Student: The target is Prp, a ribosomal processing cysteine protease from Bacillota.

Its sequence is: MTTIIIRKDHEGIYRGFYCMGHAGYAKKRLFGTEPDILCAAISVLVQSTIGSLSQLAGEELKLTQNEETGFIKCDFQDVLQDKSVFLMDSMVFSLQNLSRQYGEQYLQVKIEEV

The starting antibody Fv is: VH: QVQLQESGPGLVKPSETLSLTCTVSGFSVTRYKLHWVRQAPGKGLEWLGVIDTTGDTNYNTPFTSRLTISVDTSKNQFSLKLSSVTAADTAVYYCARSLRGAFDHWGQGTLVTVSS VL: EIVLTQSPDFQSVTPKEKVTITCRASQSVGNYLHWYQQKPDQSPKLLIKHAIELVSGIPSRFSGSGSGTDFTLTINSLEAEDAATYYCQQSYGTLWTFGQGTKLEIK

Computed backbone of the complex, before any changes:
């Protein structure tokens, strides 16, 4: 199961997000394991958003990652611009759609007040 | 309205610690990177260091052994301590906030003189 | 350390003329280069961010250009109130630096 925590302050300002775990959607085959398509989709959405925030929108991000556990934490160093808020809204919307499509036992998206 | 204001002693004796506080209003100290910059009389601007939104610091190379920047989130303040000062540390000290790398708001600056 | 070298150090300029100030970085800083104006006994004031972006409230006679290592601040028609010292600043990486400054005076 992958859990995505979206961090917002009491005024609704995005402060960051973090991702934990693995989706576990892959099926085992007789001679190998099929790719986990949900894990791949989550990874693309998260990494693409991080890249767009930093490279296209010019946001300062602090990234902490652990590849063994699948953990990634993104802390925002500024209050996000409107275009960056839209990128975050888009990522959250897409992750919530994936959660509905594949089931909450594989992907959960939560908002945490900080 | 975004405001930053430096406070602290204007006179510090050599070998002692220079201590300044920046009081912030109009934004939370946890949302932006917060910097100290100084300017010796008649000289240019010198970046001293930063505390980021996670509390991690980066200091300009000449100051790594003497400089401490810290934040007090309950008071919405951040501070500077510079140890073992000499006359070369006489300057106007500014606190500033950065937004995507640019210093968009500055304090008024406070003159600190290091003298016997 | 990324060294920013401004040119000229000092310039005396007639009102209404065009002024050009350059900033050269010792290595590429992309567009992470910003310009400030400082008048005597005042805090620096942000003019241009990210090499070319004019800050809201700054007169349109100010403009910035360049990327990488070579940057220019231009004042297209100098006003008397533009007499000040101008600084470039880079925000590439973890150690930030200022240029040495360019002082403009009015003839």
């Amino acid at each position: 199961m992958t859990t995505i925590i979206i961090r917002k302050d009491h005024e609704g300002i995005y402060r960051g997000f973090y991702c934990m775990g693995h989706a576990g959607y892959a099926k085992k085959r007789l001679f190998g394991t099929e790719p986990d398509i949900l894990c791949a989709a989550i990874s693309v959405l998260v990494q693409s958003t991080i890249g767009s925030l930093s490279q296209l929108a010019g946001e300062e991000l602090k990234l902490t990652q652990n590849e063994e556990t699948g953990f990634i934490k993104c802390d925002f160093q500024d209050v996000l611009q409107d275009k960056s808020v839209f990128l975050m809204d888009s990522m959250v919307f897409s992750l919530q759609n994936l959660s509905r499509q594949y089931g909450e036992q594989y992907l959960q998206v939560k908002i945490e007040e900080v | 309205q975004v405001q930053l204001q430096e406070s602290g002693p204007g006179l510090v004796k050599p070998s002692e610690t220079l201590s300044l506080t920046c009081t912030v209003s109009g934004f939370s100290v946890t949302r932006y990177k917060l910097h100290w910059v100084r300017q010796a009389p008649g000289k240019g601007l010198e970046w001293l260091g930063v505390i980021d939104t996670t509390g991690d610091t980066n200091y300009n190379t000449p100051f790594t052994s003497r400089l401490t920047i810290s934040v007090d989130t309950s008071k919405n303040q951040f501070s500077l301590k510079l140890s073992s000062v000499t006359a070369a540390d006489t300057a106007v000290y500014y606190c500033a906030r950065s937004l995507r790398g640019a210093f968009d708001h500055w304090g008024q600056g406070t003159l600190v003189t290091v003298s016997s | 350390e990324i060294v920013l070298t401004q040119s000229p150090d000092f310039q005396s300029v007639t009102p209404k003329e065009k002024v050009t100030i350059t900033c050269r970085a010792s290595q590429s800083v992309g567009n992470y280069l910003h310009w400030y104006q400082q008048k005597p006994d005042q805090s620096p004031k942000l003019l241009i961010k990210h090499a070319i972006e004019l800050v809201s409230g700054i007169p349109s006679r100010f403009s910035g250009s360049g990327s990488g290592t070579d940057f220019t601040l231009t004042i297209n028609s100098l006003e008397a109130e533009d007499a000040a010292t101008y600084y470039c600043q880079q925000s590439y990486g973890t150690l930030w630096t200022f240029g040495q400054g360019t002082k403009l005076e009015i003839k």

Where is the site?

Tutor: It spans strands bearing Arg15, Lys62, Asp75 and Phe76, and loops around Asp9, Glu60 and Asp78. Binder residues carry H: or L: for heavy or light chain, target residues have no prefix, and numbering is sequential along each chain. All structures and outcomes here are computed, not measured.

Student: H:Asp52 forms a salt bridge with Lys62 and rests against Gln77. Should H:D52E be avoided?

Tutor: Yes, predicted binding drops sharply, and no reliable pose emerges. The charge is unchanged, so the extra length probably fits poorly.

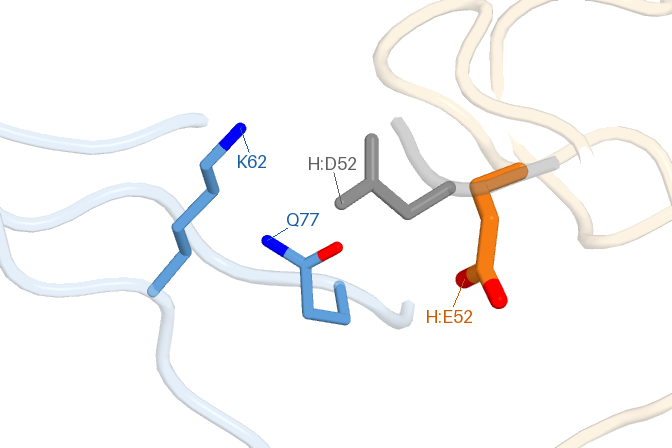
H:D52E near Lys62 and Gln77, with the old side chain gray, the new one orange and target residues blue. Here and below, any dashes link polar atoms that lie close in one sampled model; the description keeps to bonds found in a majority of the models.

Student: H:Thr30 hydrogen-bonds to Arg15 through its backbone. What is the net effect of H:T30D?

Tutor: Essentially none is predicted, so threonine stays. Aspartate keeps that bond and adds a salt bridge to Arg15, perhaps only repaying the cost of shedding water.

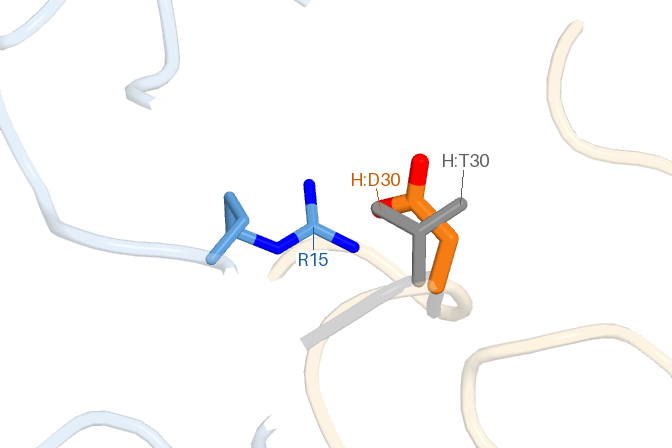
H:T30D beside Arg15.

Student: H:Thr53 hydrogen-bonds to Gln77 and the Phe76 backbone. H:Arg100 pairs with Glu59 and contacts Asp78, Val79 and Gln81. What do you predict for target engagement with H:T53G + H:R100Y?

Tutor: Probably far weaker engagement, with no dependable pose. Both edits replace well-connected side chains, so either could be responsible.

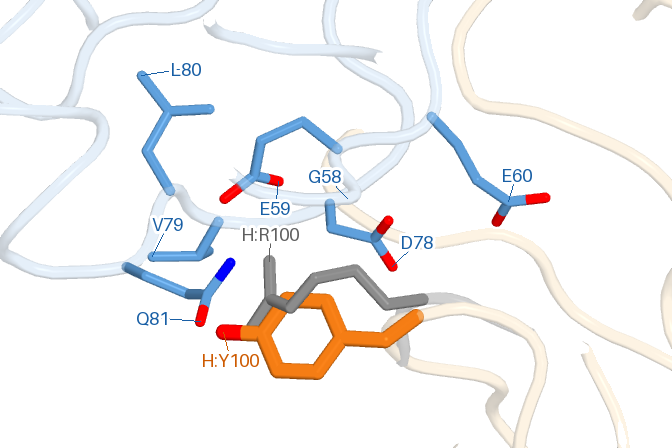
H:R100Y, overlaid on the baseline's pose, near Glu59, Asp78, Val79 and Gln81.

Student: H:Tyr32 lies against Val79. Is H:Y32W neutral for binding?

Tutor: No, it is predicted to be detrimental. Tryptophan still touches Val79, but H:Arg31 no longer does, suggesting that the larger ring disturbs its neighbour.

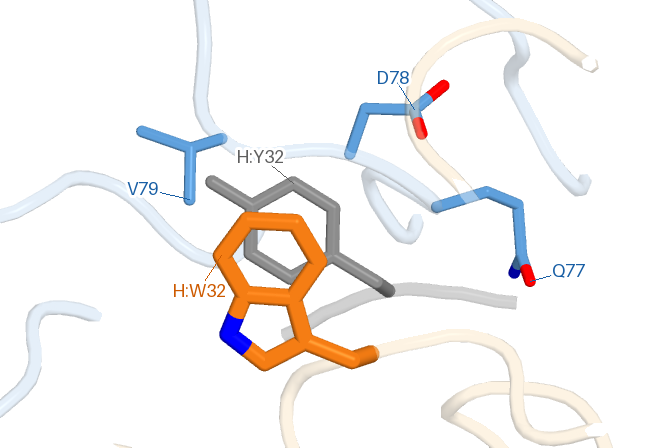
H:Y32W with Gln77, Asp78 and Val79.

Student: H:Thr54 hydrogen-bonds to Lys62, the partner of H:Asp52, and touches Asp75. Would H:D52F + H:T54D mature affinity?

Tutor: No, predicted affinity erodes severely, leaving no trustworthy pose. Losing the salt bridge or putting an acid beside Asp75 could each explain it.

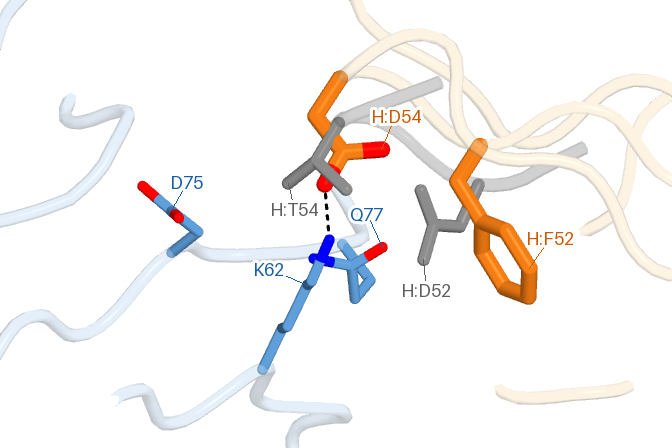
H:D52F + H:T54D with Lys62, Asp75 and Gln77.

Student: H:Arg31 forms salt bridges with Asp9 and Glu11 and touches Val79. Would H:R31Y make the complex more or less stable?

Tutor: More stable in the model, so this becomes the baseline. Tyrosine hydrogen-bonds to Asp9 and nestles against Asp9, Arg15 and Val79, while its backbone bonds to Arg15 and Asp78. That broader fit apparently outweighs the lost salt bridges.

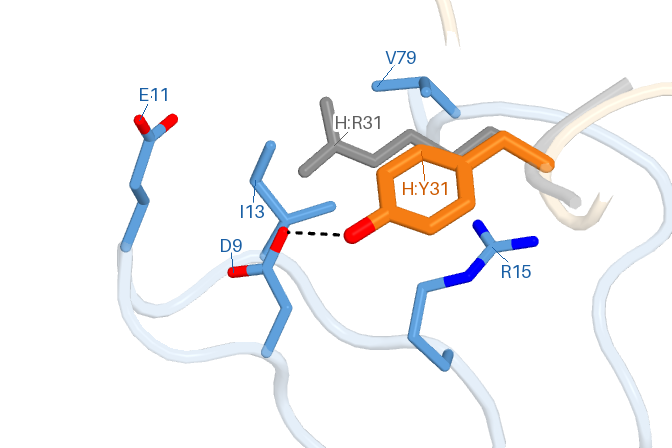
H:R31Y among Asp9, Glu11, Ile13, Arg15 and Val79.

Student: H:Lys33 pairs with Glu60 and lies along Gln77, while H:Leu99 touches Asp78. Should H:K33A + H:L99Y be avoided?

Tutor: Yes, predicted binding drops. Tyrosine still meets Asp78, but alanine keeps only a backbone bond to Gln77, and H:Arg100 loses its salt bridge to Glu59. Lost charge pairing may be the cause, though neither edit is tested alone.

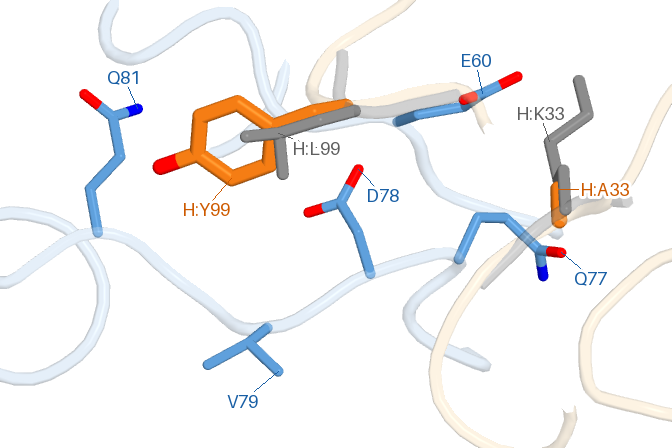
H:K33A + H:L99Y near Glu60, Gln77 and Asp78.

Student: H:Tyr31 contacts Asp9, Arg15, Asp78 and Val79. What is the net effect of H:Y31L?

Tutor: A net loss in predicted binding. Leucine touches Ile13, Arg15 and Val79, but the hydrogen bonds disappear, so hydrophobic contact alone seems insufficient.

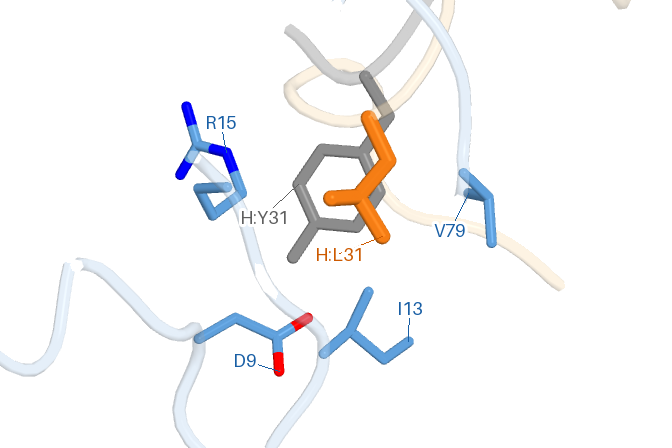
H:Y31L among Asp9, Ile13, Arg15 and Val79.

Student: H:Thr53 bonds to Phe76 and Gln77. How would H:T53L affect engagement?

Tutor: It probably becomes much weaker, and the model cannot place the binder reliably. Leucine is bulkier and lacks the hydroxyl that likely anchors this spot.

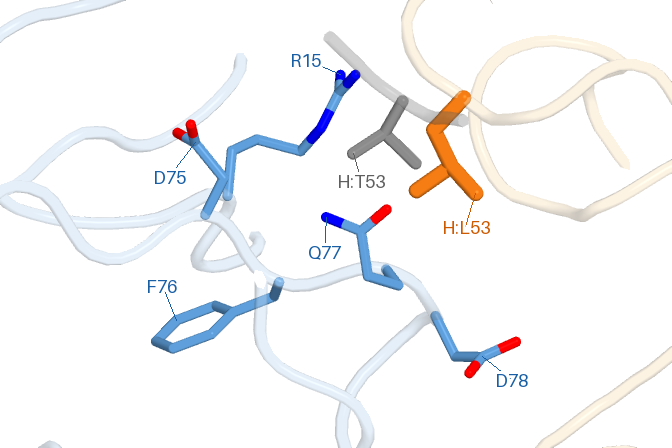
H:T53L near Arg15, Phe76 and Gln77.

Student: H:Lys33 meets Glu60 and Gln77, and H:Leu99 meets Asp78. Is H:K33R + H:L99T neutral?

Tutor: No, it is predicted to be beneficial, and both edits join the baseline. Arginine keeps the Glu60 salt bridge and lies against Glu60 and Gln77, threonine only grazes Asp78, and H:Asp52 gains a hydrogen bond to Gln77. This variant alone cannot apportion the credit.

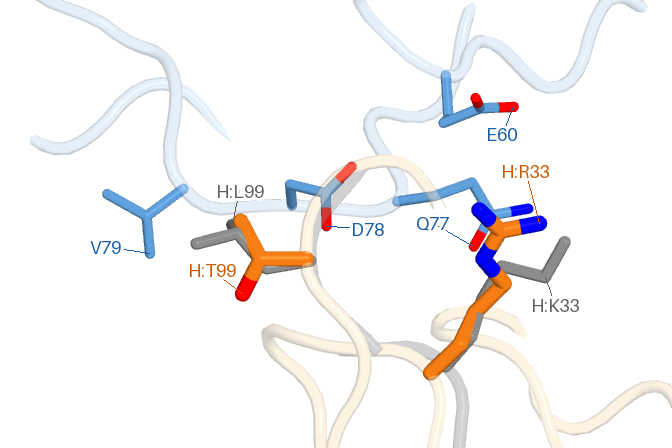
H:K33R + H:L99T with Glu60, Gln77, Asp78 and Val79.

Student: H:Arg33 now contacts Glu60 and Gln77. Would reverting it with H:R33K mature affinity?

Tutor: No, predicted affinity stays about flat, and the baseline keeps arginine. Lysine also pairs with Glu60 and touches Gln77. This points to H:L99T as the source of the preceding gain, although its contacts don't explain why.

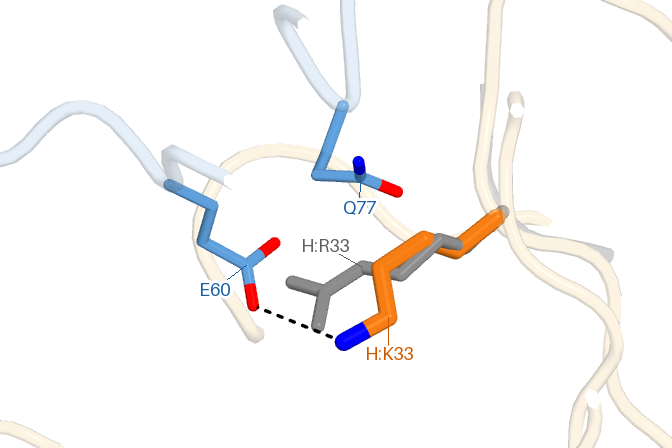
H:R33K beside Glu60 and Gln77.

Student: Would H:T53W, replacing the threonine bonded to Phe76 and Gln77, make the complex more or less stable?

Tutor: Far less stable, by prediction, with no credible pose. The large ring probably cannot fit where threonine makes its close hydrogen bonds.

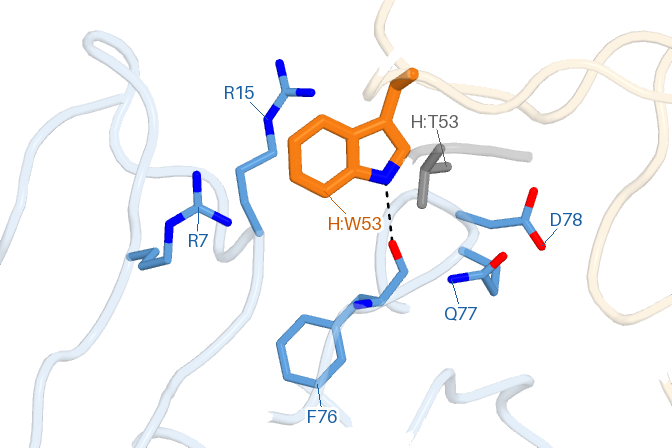
H:T53W near Arg7, Arg15, Phe76, Gln77 and Asp78.

Student: H:Arg33 engages Glu60 and Gln77, and H:Thr54 engages Lys62 and Asp75. Should H:R33Y + H:T54I be avoided?

Tutor: Yes, computed binding falls steeply, and the pose is uncertain. A positive charge and a hydrogen bond to Lys62 are given up together, and either might matter.

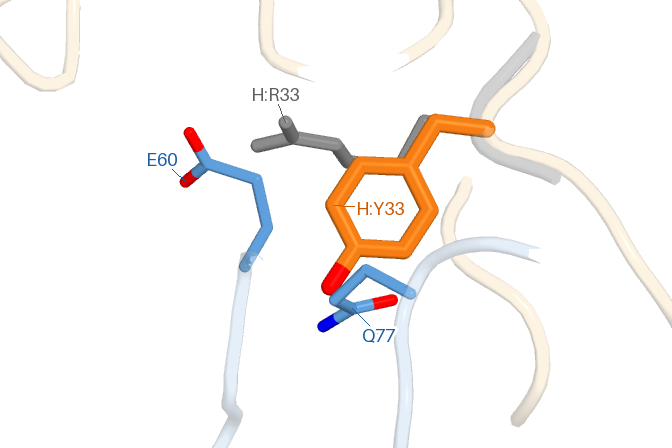
H:R33Y, overlaid on the baseline's pose, beside Glu60 and Gln77.

Student: H:Thr54 hydrogen-bonds to Lys62 and sits against it and Asp75. What is the net effect of H:T54S?

Tutor: A large net loss in predicted binding. Serine retains a hydroxyl yet hardly reaches either residue. Threonine's methyl group probably supplies packing and orients that hydroxyl.

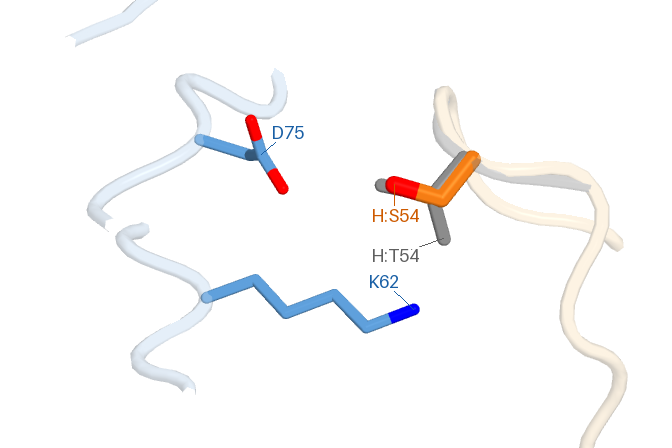
H:T54S beside Lys62 and Asp75.

Student: L:Tyr32 only brushes Glu60. What do you predict for engagement with L:Y32K?

Tutor: Probably stronger engagement, and this variant becomes the baseline. Lysine forms a salt bridge with Glu60, its reach and charge apparently suiting an acid that tyrosine scarcely uses.

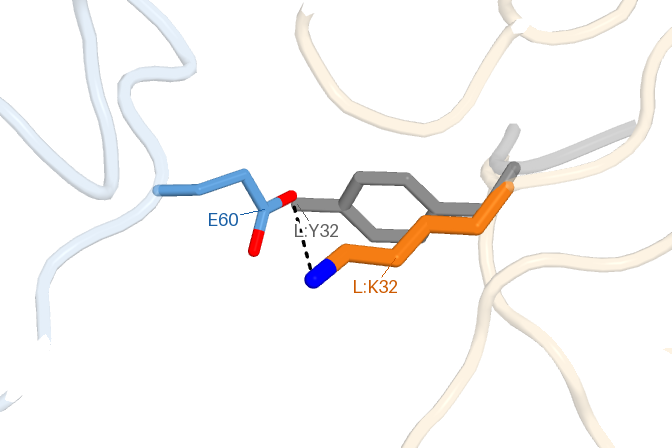
L:Y32K beside Glu60.

Student: H:Asp52 pairs with Lys62 and hydrogen-bonds to Gln77. Is H:D52K neutral?

Tutor: No, it is predicted to be highly detrimental. The binder shifts, the new lysine pairs with Glu60, and H:Tyr31 loses its bond to Asp9. Repulsion from Lys62 plausibly drives the move.

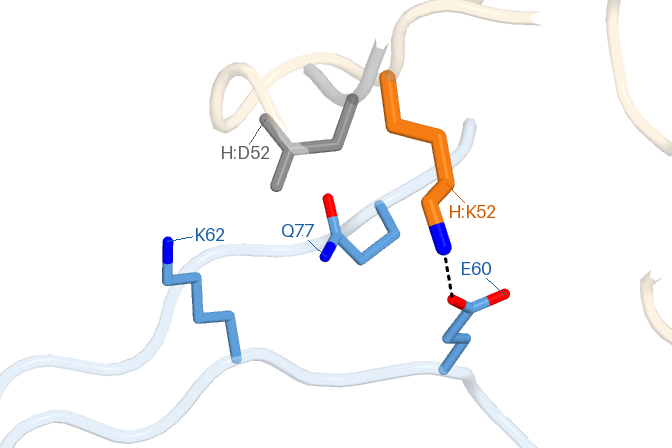
H:D52K with Glu60, Lys62 and Gln77.

Student: Which design is best overall?

Tutor: The one carrying H:R31Y + H:K33R + H:L99T + L:Y32K. It is predicted to bind far better than the start, with a confidently modelled interface.

Its sequence is: VH: QVQLQESGPGLVKPSETLSLTCTVSGFSVTYYRLHWVRQAPGKGLEWLGVIDTTGDTNYNTPFTSRLTISVDTSKNQFSLKLSSVTAADTAVYYCARSTRGAFDHWGQGTLVTVSS VL: EIVLTQSPDFQSVTPKEKVTITCRASQSVGNKLHWYQQKPDQSPKLLIKHAIELVSGIPSRFSGSGSGTDFTLTINSLEAEDAATYYCQQSYGTLWTFGQGTKLEIK

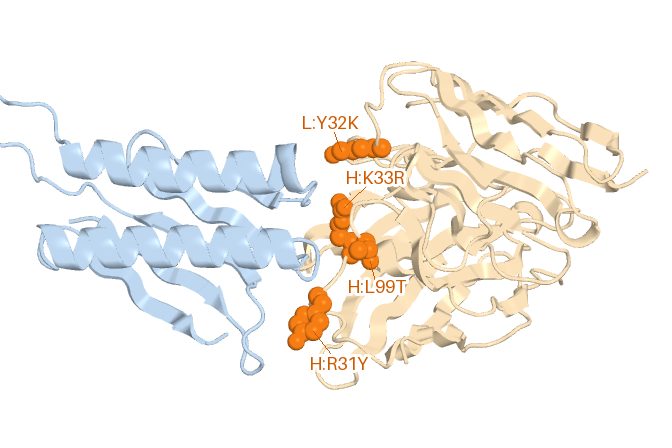
The whole final complex, with the target pale blue, the binder pale orange and side chains that differ from the start as orange spheres.

Student: What does this target want from a binder?

Tutor: The predictions favor short, precisely fitting polar side chains facing Lys62 and Asp75 through Gln77: H:Asp52, H:Thr53 and H:Thr54, with the untested H:Asp56 also pairing with Lys62. Along the acidic loop they favor positive charge, with arginine or lysine at H:33 and lysine at L:32 near Glu60, while H:Arg100 pairs with Glu59. They prefer tyrosine at H:31 for combined packing and hydrogen bonding, tyrosine at H:32 against Val79, and apparently threonine at H:99.

They disfavor leucine at H:31, tryptophan at H:32, bulk at H:53 and charge reversal at H:52. Even the conservative H:D52E and H:T54S carry large predicted costs, so shape there seems to matter as much as chemistry.